The target is an excisionase family DNA-binding protein from Actinomycetes, possibly just one domain of it. Its binding site combines loop residues, a partly hydrophobic strand surface and neighbouring helical positions. The binder is a 90-residue minibinder that engages it mainly through its first two helices.

Target sequence: METTTAAPALPDPQVRPTMTVPEAGRLLGLERAASYNAARRGEIPTITVGRRLLVPTAKLRALLGLDATDTAA

Starting binder sequence: QNHSYMSKEEVQQVIDFVFKEYSGVKDPEQIAYLMMQVIRDATADDPELVPQAFEILLELGAEAAAKMLGVSKSKFKKHIKKSYKKIFLQ

In silico complex, binder last:
């Protein structure tokens, strides 16, 4: 539990509303290809703008809160 | 296909996202800034599309902001232009 490799702090959604899929994946410790695979599987939350995938910052923050704990439900 | 471009539909998707995700934000300047940042991320691989996306956002974003926030279209366009300078010309 304790060695959180110092994950970079997630951006403030008021300052950064979205990020790219590789950026979000990097925060999760994923390489580029794994990040896109996770996004396609719905494991990283995305919205689409045309054919482009973006990651809403607020949704990524919520996901990581849910993934970090088994105790809420 | 020669579809390295930003359509009105794509820019409308940005507008809809911002108003949906930031429905509690009423400050037009903040809303314009959020929209322009999403445009930056959407055009990250194709920066040549930024002027086209910006022009579409001026039109569609101002229409949406007038409807959703009650701000004049002219005033919202000024906020978009200021955000463009802050994000892309800084």
């Amino acid at each position: 539990m304790e060695t959180t490799t110092a994950a970079p702090a997630l951006p403030d959604p008021q300052v950064r509303p979205t990020m790219t899929v590789p950026e979000a994946g990097r925060l999760l410790g994923l390489e580029r290809a794994a990040s896109y695979n996770a996004a396609r599987r719905g494991e990283i939350p995305t919205i689409t703008v045309g054919r482009r995938l973006l990651v809403p910052t607020a949704k990524l923050r919520a996901l990581l809160g849910l993934d970090a704990t088994d105790t809420a439900a | 296909q020669n579809h390295s471009y930003m359509s009105k539909e794509e820019v409308q998707q940005v507008i809809d996202f911002v108003f949906k995700e930031y429905s509690g934000v009423k400050d037009p300047e903040q809303i314009a800034y959020l929209m322009m940042q999403v445009i930056r991320d959407a055009t990250a691989d194709d920066p040549e599309l930024v002027p086209q996306a910006f022009e579409i956002l001026l039109e569609l974003g101002a229409e949406a902001a007038a409807k959703m926030l009650g701000v004049s279209k002219s005033k919202f366009k000024k906020h978009i232009k200021k955000s463009y300078k802050k994000i892309f010309l800084q």

All structures and binding outcomes here are predictions, untested by experiment. Each trial makes substitutions in the binder and is compared with the working design, the best one so far.

## Trial 1: Phe17Ala, Glu21Asp, Asp41Ser

In helix 1, Phe17 rests against target Thr18, Ile47 and Pro56, and Glu21 forms a salt bridge with target Lys59. In helix 2, Asp41 pairs with target Arg16, hydrogen-bonds to Thr18 and touches Leu54. Shortening all three is predicted to destabilize the complex severely, so the starting design stays. The binder can no longer be placed reliably, and no single substitution can be blamed.

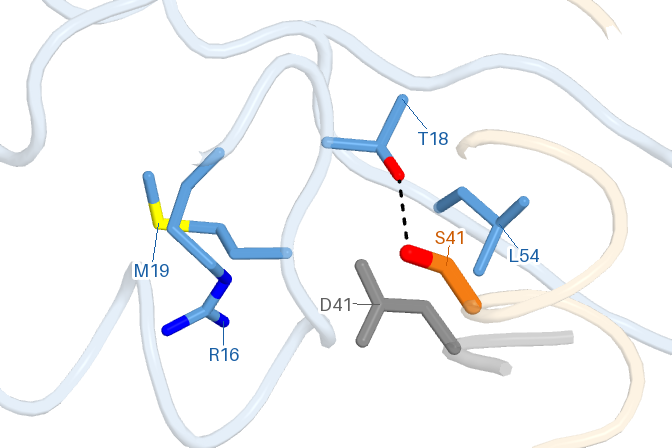
Asp41Ser near target Arg16, Thr18, Met19 and Leu54, with the old side chain gray, the new one orange and target residues blue. The close-ups each come from a single predicted structure, whose polar contacts are dashed; the text counts only contacts that most of the models share.

## Trial 2: Phe17Ile

Isoleucine replaces the ring lying across target Thr18, Ile47 and Pro56. Computed binding goes down sharply, and Phe17 stays. Of those three partners, Ile17 reaches only Ile47, suggesting that hydrophobicity is not enough without the ring's breadth.

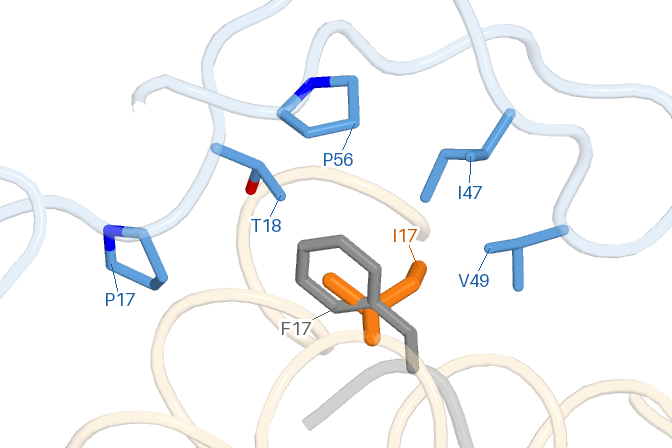
Phe17Ile near target Thr18, Ile47 and Pro56.

## Trial 3: Gln37Ser

Gln37, in helix 2, hydrogen-bonds to the backbone of target Val15 and touches Pro17. With serine, the modelled interface improves, and this becomes the working design. Ser37 keeps both contacts, while binder Tyr33 now meets target Val15. A smaller side chain may let the helix settle against this loop.

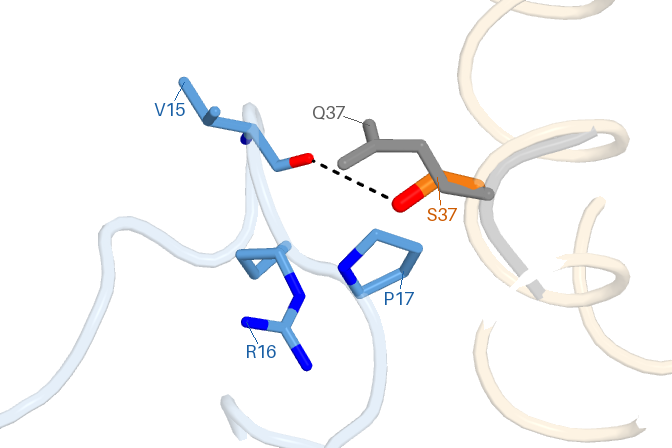
Gln37Ser near target Val15, Arg16 and Pro17.

## Trial 4: Glu21Asp, Val25Glu

Glu21 pairs with target Lys59, while Val25, in a loop, only grazes target Gln14. The two substitutions are predicted to stabilize the complex and are carried forward. The salt bridge disappears and neither new residue makes much contact, so their own contacts do not explain the gain. Elsewhere, binder Tyr33 gains a hydrogen bond to the backbone of target Val15, and Asp41 reaches target Met19.

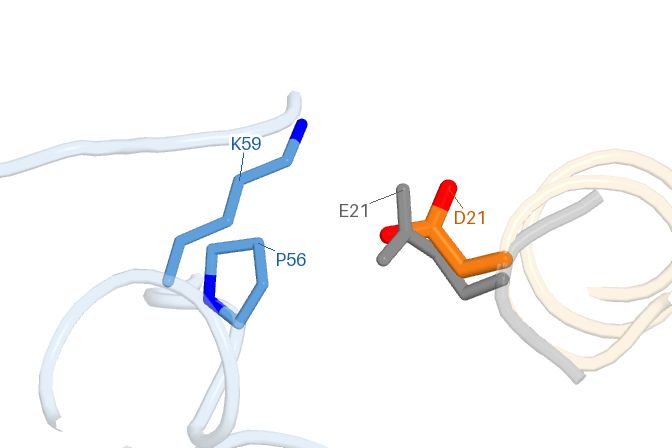
Glu21Asp near target Pro56 and Lys59.

## Trial 5: Ser4Trp, Ser37Ile

Ser4, in the N-terminal loop, has no lasting target contact, and Ser37 sits against target Pro17. The modelled interface deteriorates greatly, and both serines stay. Trp4 meets target Arg51 and Ile37 still touches Pro17, but binder Tyr33 loses its hydrogen bond. Branched isoleucine may crowd the target loop, though tryptophan could also be responsible.

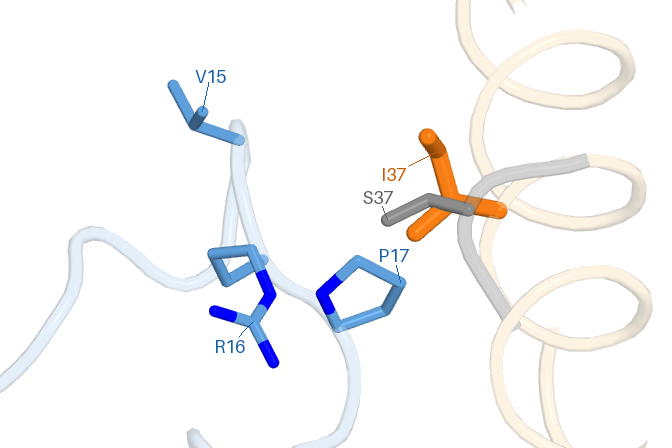
Ser37Ile near target Val15, Arg16 and Pro17.

## Trial 6: Glu10Trp

Glu10, in helix 1, lies against target Val49 and Gly50 and forms a salt bridge with Arg52. Tryptophan sends computed binding far down and is dropped. It touches Val49 and Gly50 but cannot keep the salt bridge, and binder Val14 loses contact with target Val49. Binder Asp45 now pairs with target Arg52, so bulk may be as costly as the missing charge.

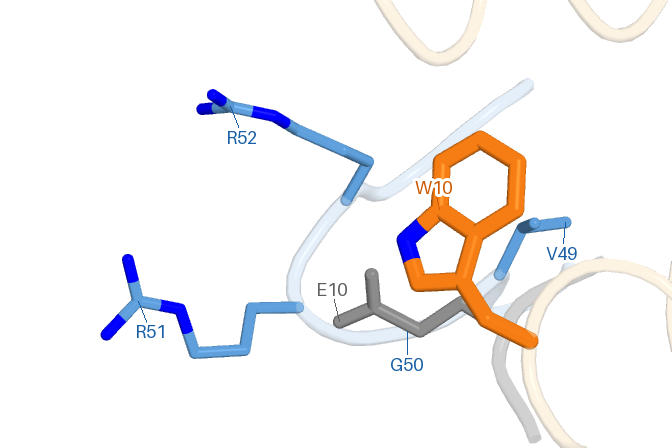
Glu10Trp near target Val49, Gly50 and Arg52.

## Trial 7: Phe17His

Histidine offers another ring where Phe17 spans target Thr18, Ile47 and Pro56. This is predicted to destabilize the complex, so phenylalanine remains. His17 retains only Ile47, probably because its ring is too small and polar for the patch.

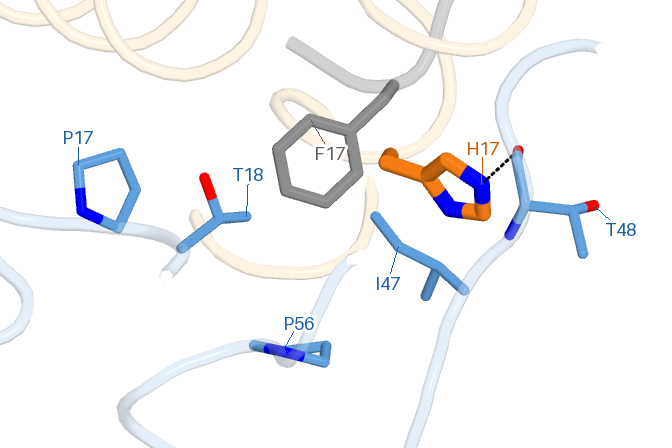
Phe17His near target Thr18, Ile47 and Pro56.

## Trial 8: Ser4Asn, Glu10Asp, Leu34Asp

Ser4 makes no regular contact, Glu10 engages target Val49, Gly50 and Arg52, and Leu34, in helix 2, touches target Gln14 and Pro17. Computed binding holds about level, and the working design stands. Asn4 and Asp10 make only marginal contact, Asp34 keeps Pro17, and binder Tyr22 lets go of the target loop. New contacts from binder Phe17 to target Pro17 and binder Ala42 to target Val49 may compensate.

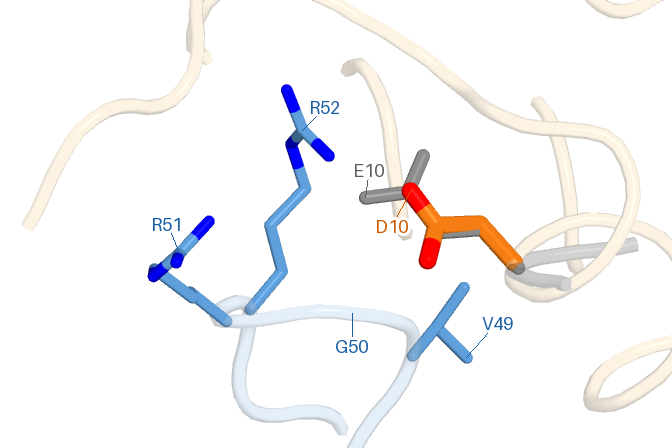
Glu10Asp near target Val49, Gly50 and Arg52.

## Trial 9: Asp41Arg

This reverses the charge of Asp41, which pairs with target Arg16, hydrogen-bonds to Thr18, touches Met19 and Leu54, and sits near the like-charged Glu23. The modelled interface deteriorates drastically, and Asp41 stays. Arg41 pairs with target Glu23, but loses the Thr18 bond and brings positive charge close to Arg16. Those two partners seem to matter more than Glu23.

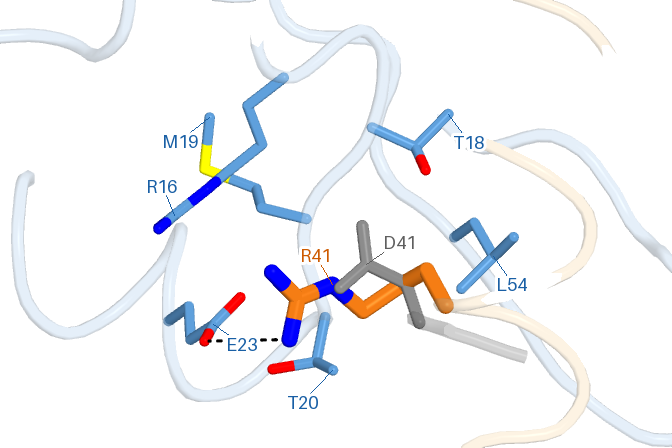
Asp41Arg near target Arg16, Thr18 and Glu23.

## Trial 10: Leu34Lys, Ala42Leu, Asp46Glu

Leu34 touches target Gln14 and Pro17. Ala42, in helix 2, makes a backbone hydrogen bond to target Arg52, with which the loop residue Asp46 forms a salt bridge. Computed binding goes up, and all three substitutions join the working design. Lys34 keeps its contacts and hydrogen-bonds to the backbone of target Gln14, as binder Gln30 loses its bonds there. Leu42 covers target Val49, Arg52 and Leu54, and Glu46 preserves the salt bridge. Added hydrophobic burial plausibly helps, but the credit cannot be divided.

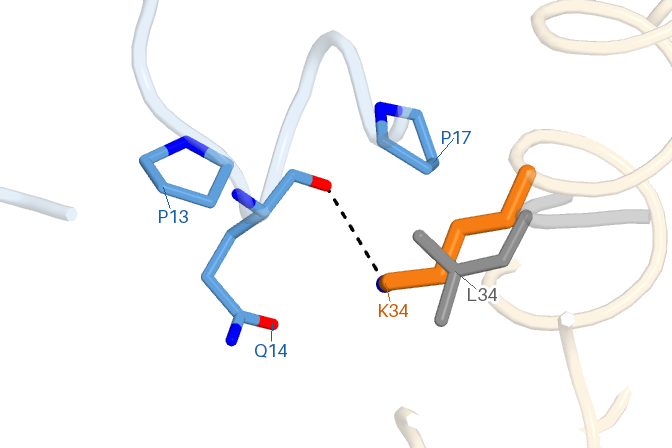
Leu34Lys near target Pro13, Gln14 and Pro17.

## Trial 11: Tyr22Leu, Glu46Lys

Tyr22, in a loop, hydrogen-bonds to the backbone of target Pro13 and leans on Pro13, Gln14 and Pro17, while Glu46 pairs with target Arg52. The substitutions are predicted to destabilize the complex and are discarded. Leu22 merely brushes Gln14, Lys46 cannot pair with Arg52, and binder Lys34 loses its hydrogen bond. A looser hold on the loop or the charge reversal could be the cause.

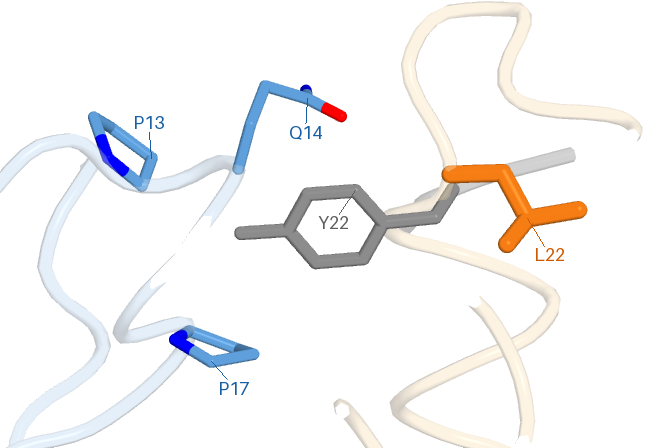
Tyr22Leu near target Pro13, Gln14 and Pro17.

## Trial 12: Tyr5Gln

Tyr5, in the N-terminal loop, only skims target Arg52. The modelled interface is essentially unchanged with glutamine, and Tyr5 stays. Gln5 is equally peripheral, so the ring probably adds little.

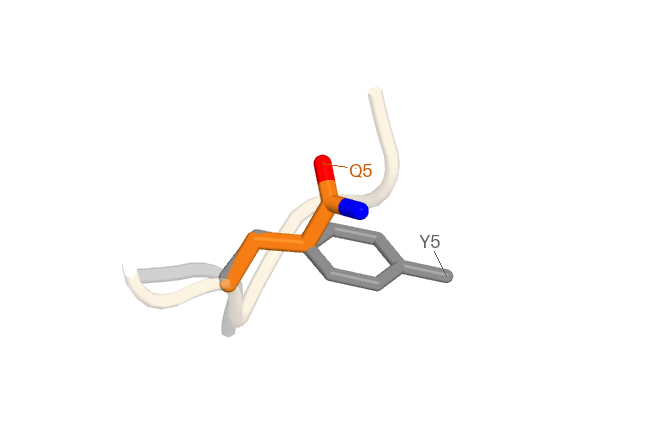
Tyr5Gln, with no target residue close enough to be drawn.

## Trial 13: Ser37Thr, Leu42Ser

Ser37 now has only light contact with target Val15, Arg16 and Pro17, while Leu42 covers target Val49, Arg52 and Leu54. Computed binding goes down, and neither substitution is kept. Thr37 remains marginal, and Ser42 trades the packing for a backbone hydrogen bond to Arg52. Lost hydrophobic cover is the likelier cause, although threonine's branch may contribute.

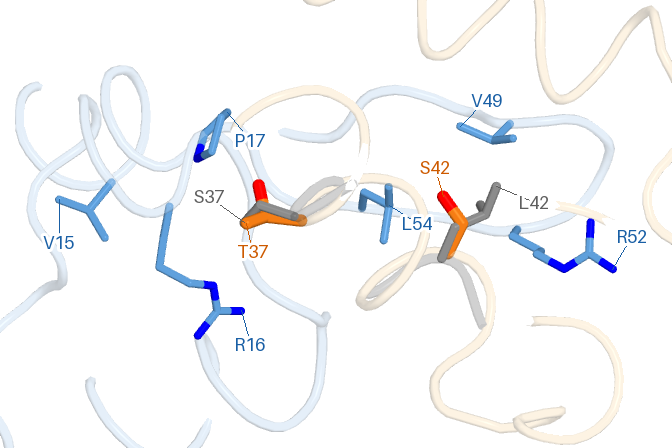
Leu42Ser and Ser37Thr near target Val15, Pro17, Val49, Arg52 and Leu54.

## Trial 14: Asp41Met

Methionine replaces the aspartate that bonds with target Arg16 and Thr18 and touches Met19 and Thr20. It is predicted to destabilize the complex profoundly, so Asp41 remains. No dependable binding arrangement emerges, presumably because a nonpolar side chain supplies neither the salt bridge nor the hydrogen bond.

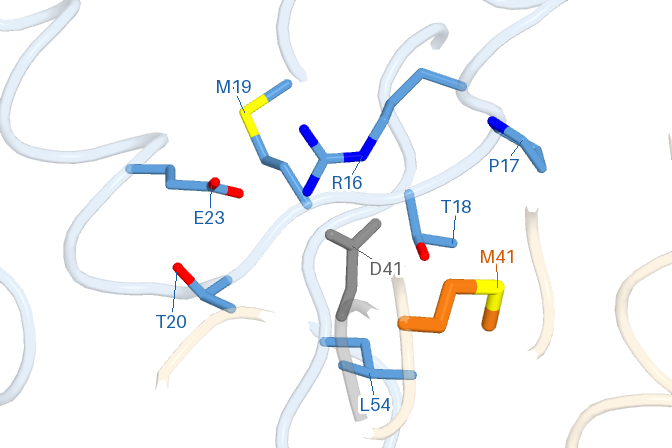
Asp41Met near target Arg16, Thr18, Met19 and Thr20.

## Trial 15: Glu10Asp

Glu10, which touches target Val49 and Gly50 and pairs with Arg52, is shortened on its own. Computed binding hardly moves, and Glu10 stays. Asp10 gives up the packing but keeps the salt bridge, suggesting that either acid fits here.

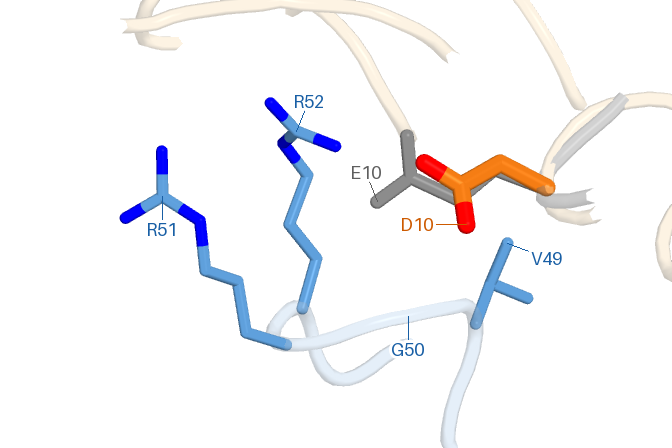
Glu10Asp near target Val49, Gly50 and Arg52.

## Trial 16: Tyr5Leu

Leucine replaces Tyr5 at the fringe of target Arg52. The complex is predicted to be about as stable, and the working design stands. Leu5 also scarcely reaches Arg52, consistent with a position outside the main interface.

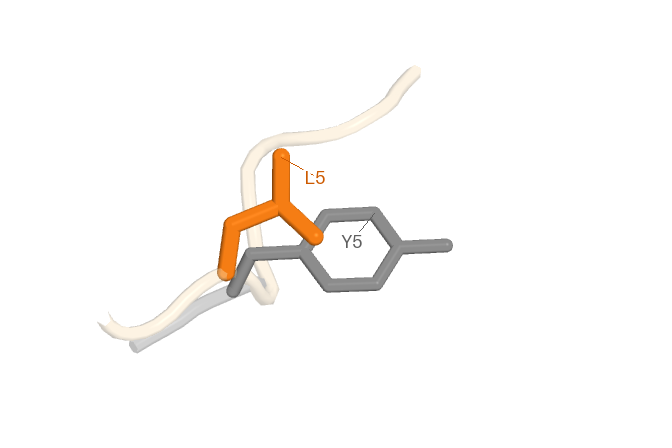
Tyr5Leu, with no target residue close enough to be drawn.

## Trial 17: His3Gln

His3, near the N-terminus, has faint contact with target Arg52. With glutamine the modelled interface stays much the same, so His3 is retained. Gln3 grazes target Arg51 instead, probably too lightly to matter.

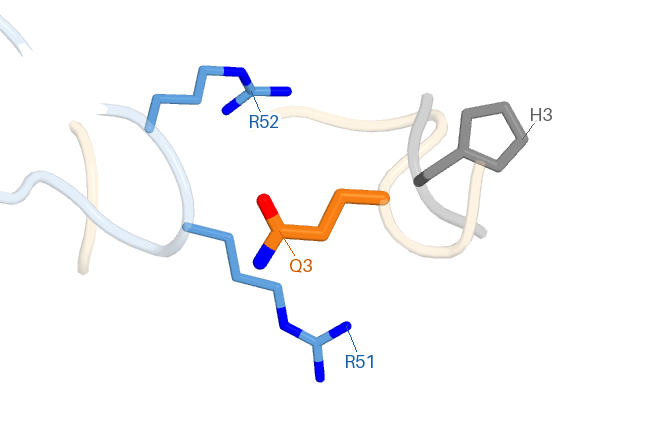
His3Gln near target Arg51 and Arg52.

## Trial 18: Glu46Thr

Threonine removes the charge through which Glu46 pairs with target Arg52. Computed binding is about the same, and Glu46 stays. Thr46 hardly contacts Arg52, so this salt bridge looks dispensable, perhaps because binder Glu10 also pairs with that arginine.

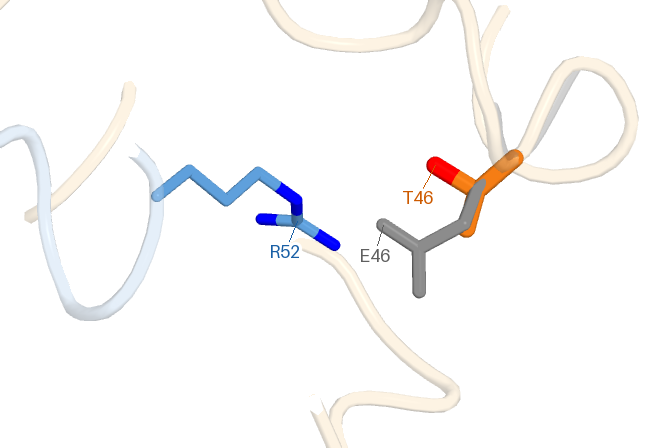
Glu46Thr near target Arg52.

## The overall best design

The best design comes from trial 10 and carries Glu21Asp, Val25Glu, Leu34Lys, Gln37Ser, Ala42Leu and Asp46Glu. Its interface is modelled with confidence, and its computed binding is far above that of the starting design.

Final binder sequence: QNHSYMSKEEVQQVIDFVFKDYSGEKDPEQIAYKMMSVIRDLTADEPELVPQAFEILLELGAEAAAKMLGVSKSKFKKHIKKSYKKIFLQ

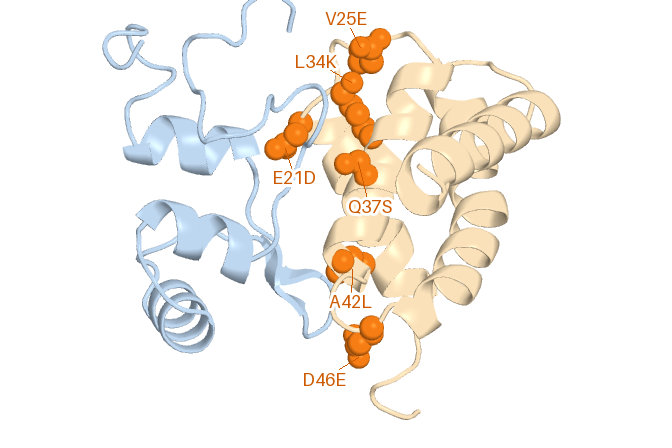
The whole final complex, with the target pale blue, the binder pale orange and side chains that differ from the start as orange spheres.

The predictions most clearly favor two binder anchors: a broad, nonpolar aromatic ring at 17 across target Thr18, Ile47 and Pro56, and aspartate at 41 bonding with target Arg16 and Thr18. They also favor a small serine at 37 and either acid at 10, facing target Arg52.

Evidence from combined substitutions supports leucine at 42 over target Val49 and Leu54, with Tyr22 and Lys34 hydrogen-bonding to the backbone of target Pro13 and Gln14. Binder positions 3 and 5 appear tolerant, and the salt bridges from 21 and 46 seem optional.

The predictions argue against smaller or more polar residues at 17, a positive or nonpolar residue at 41, tryptophan at 10 and, less certainly, beta-branched side chains at 37.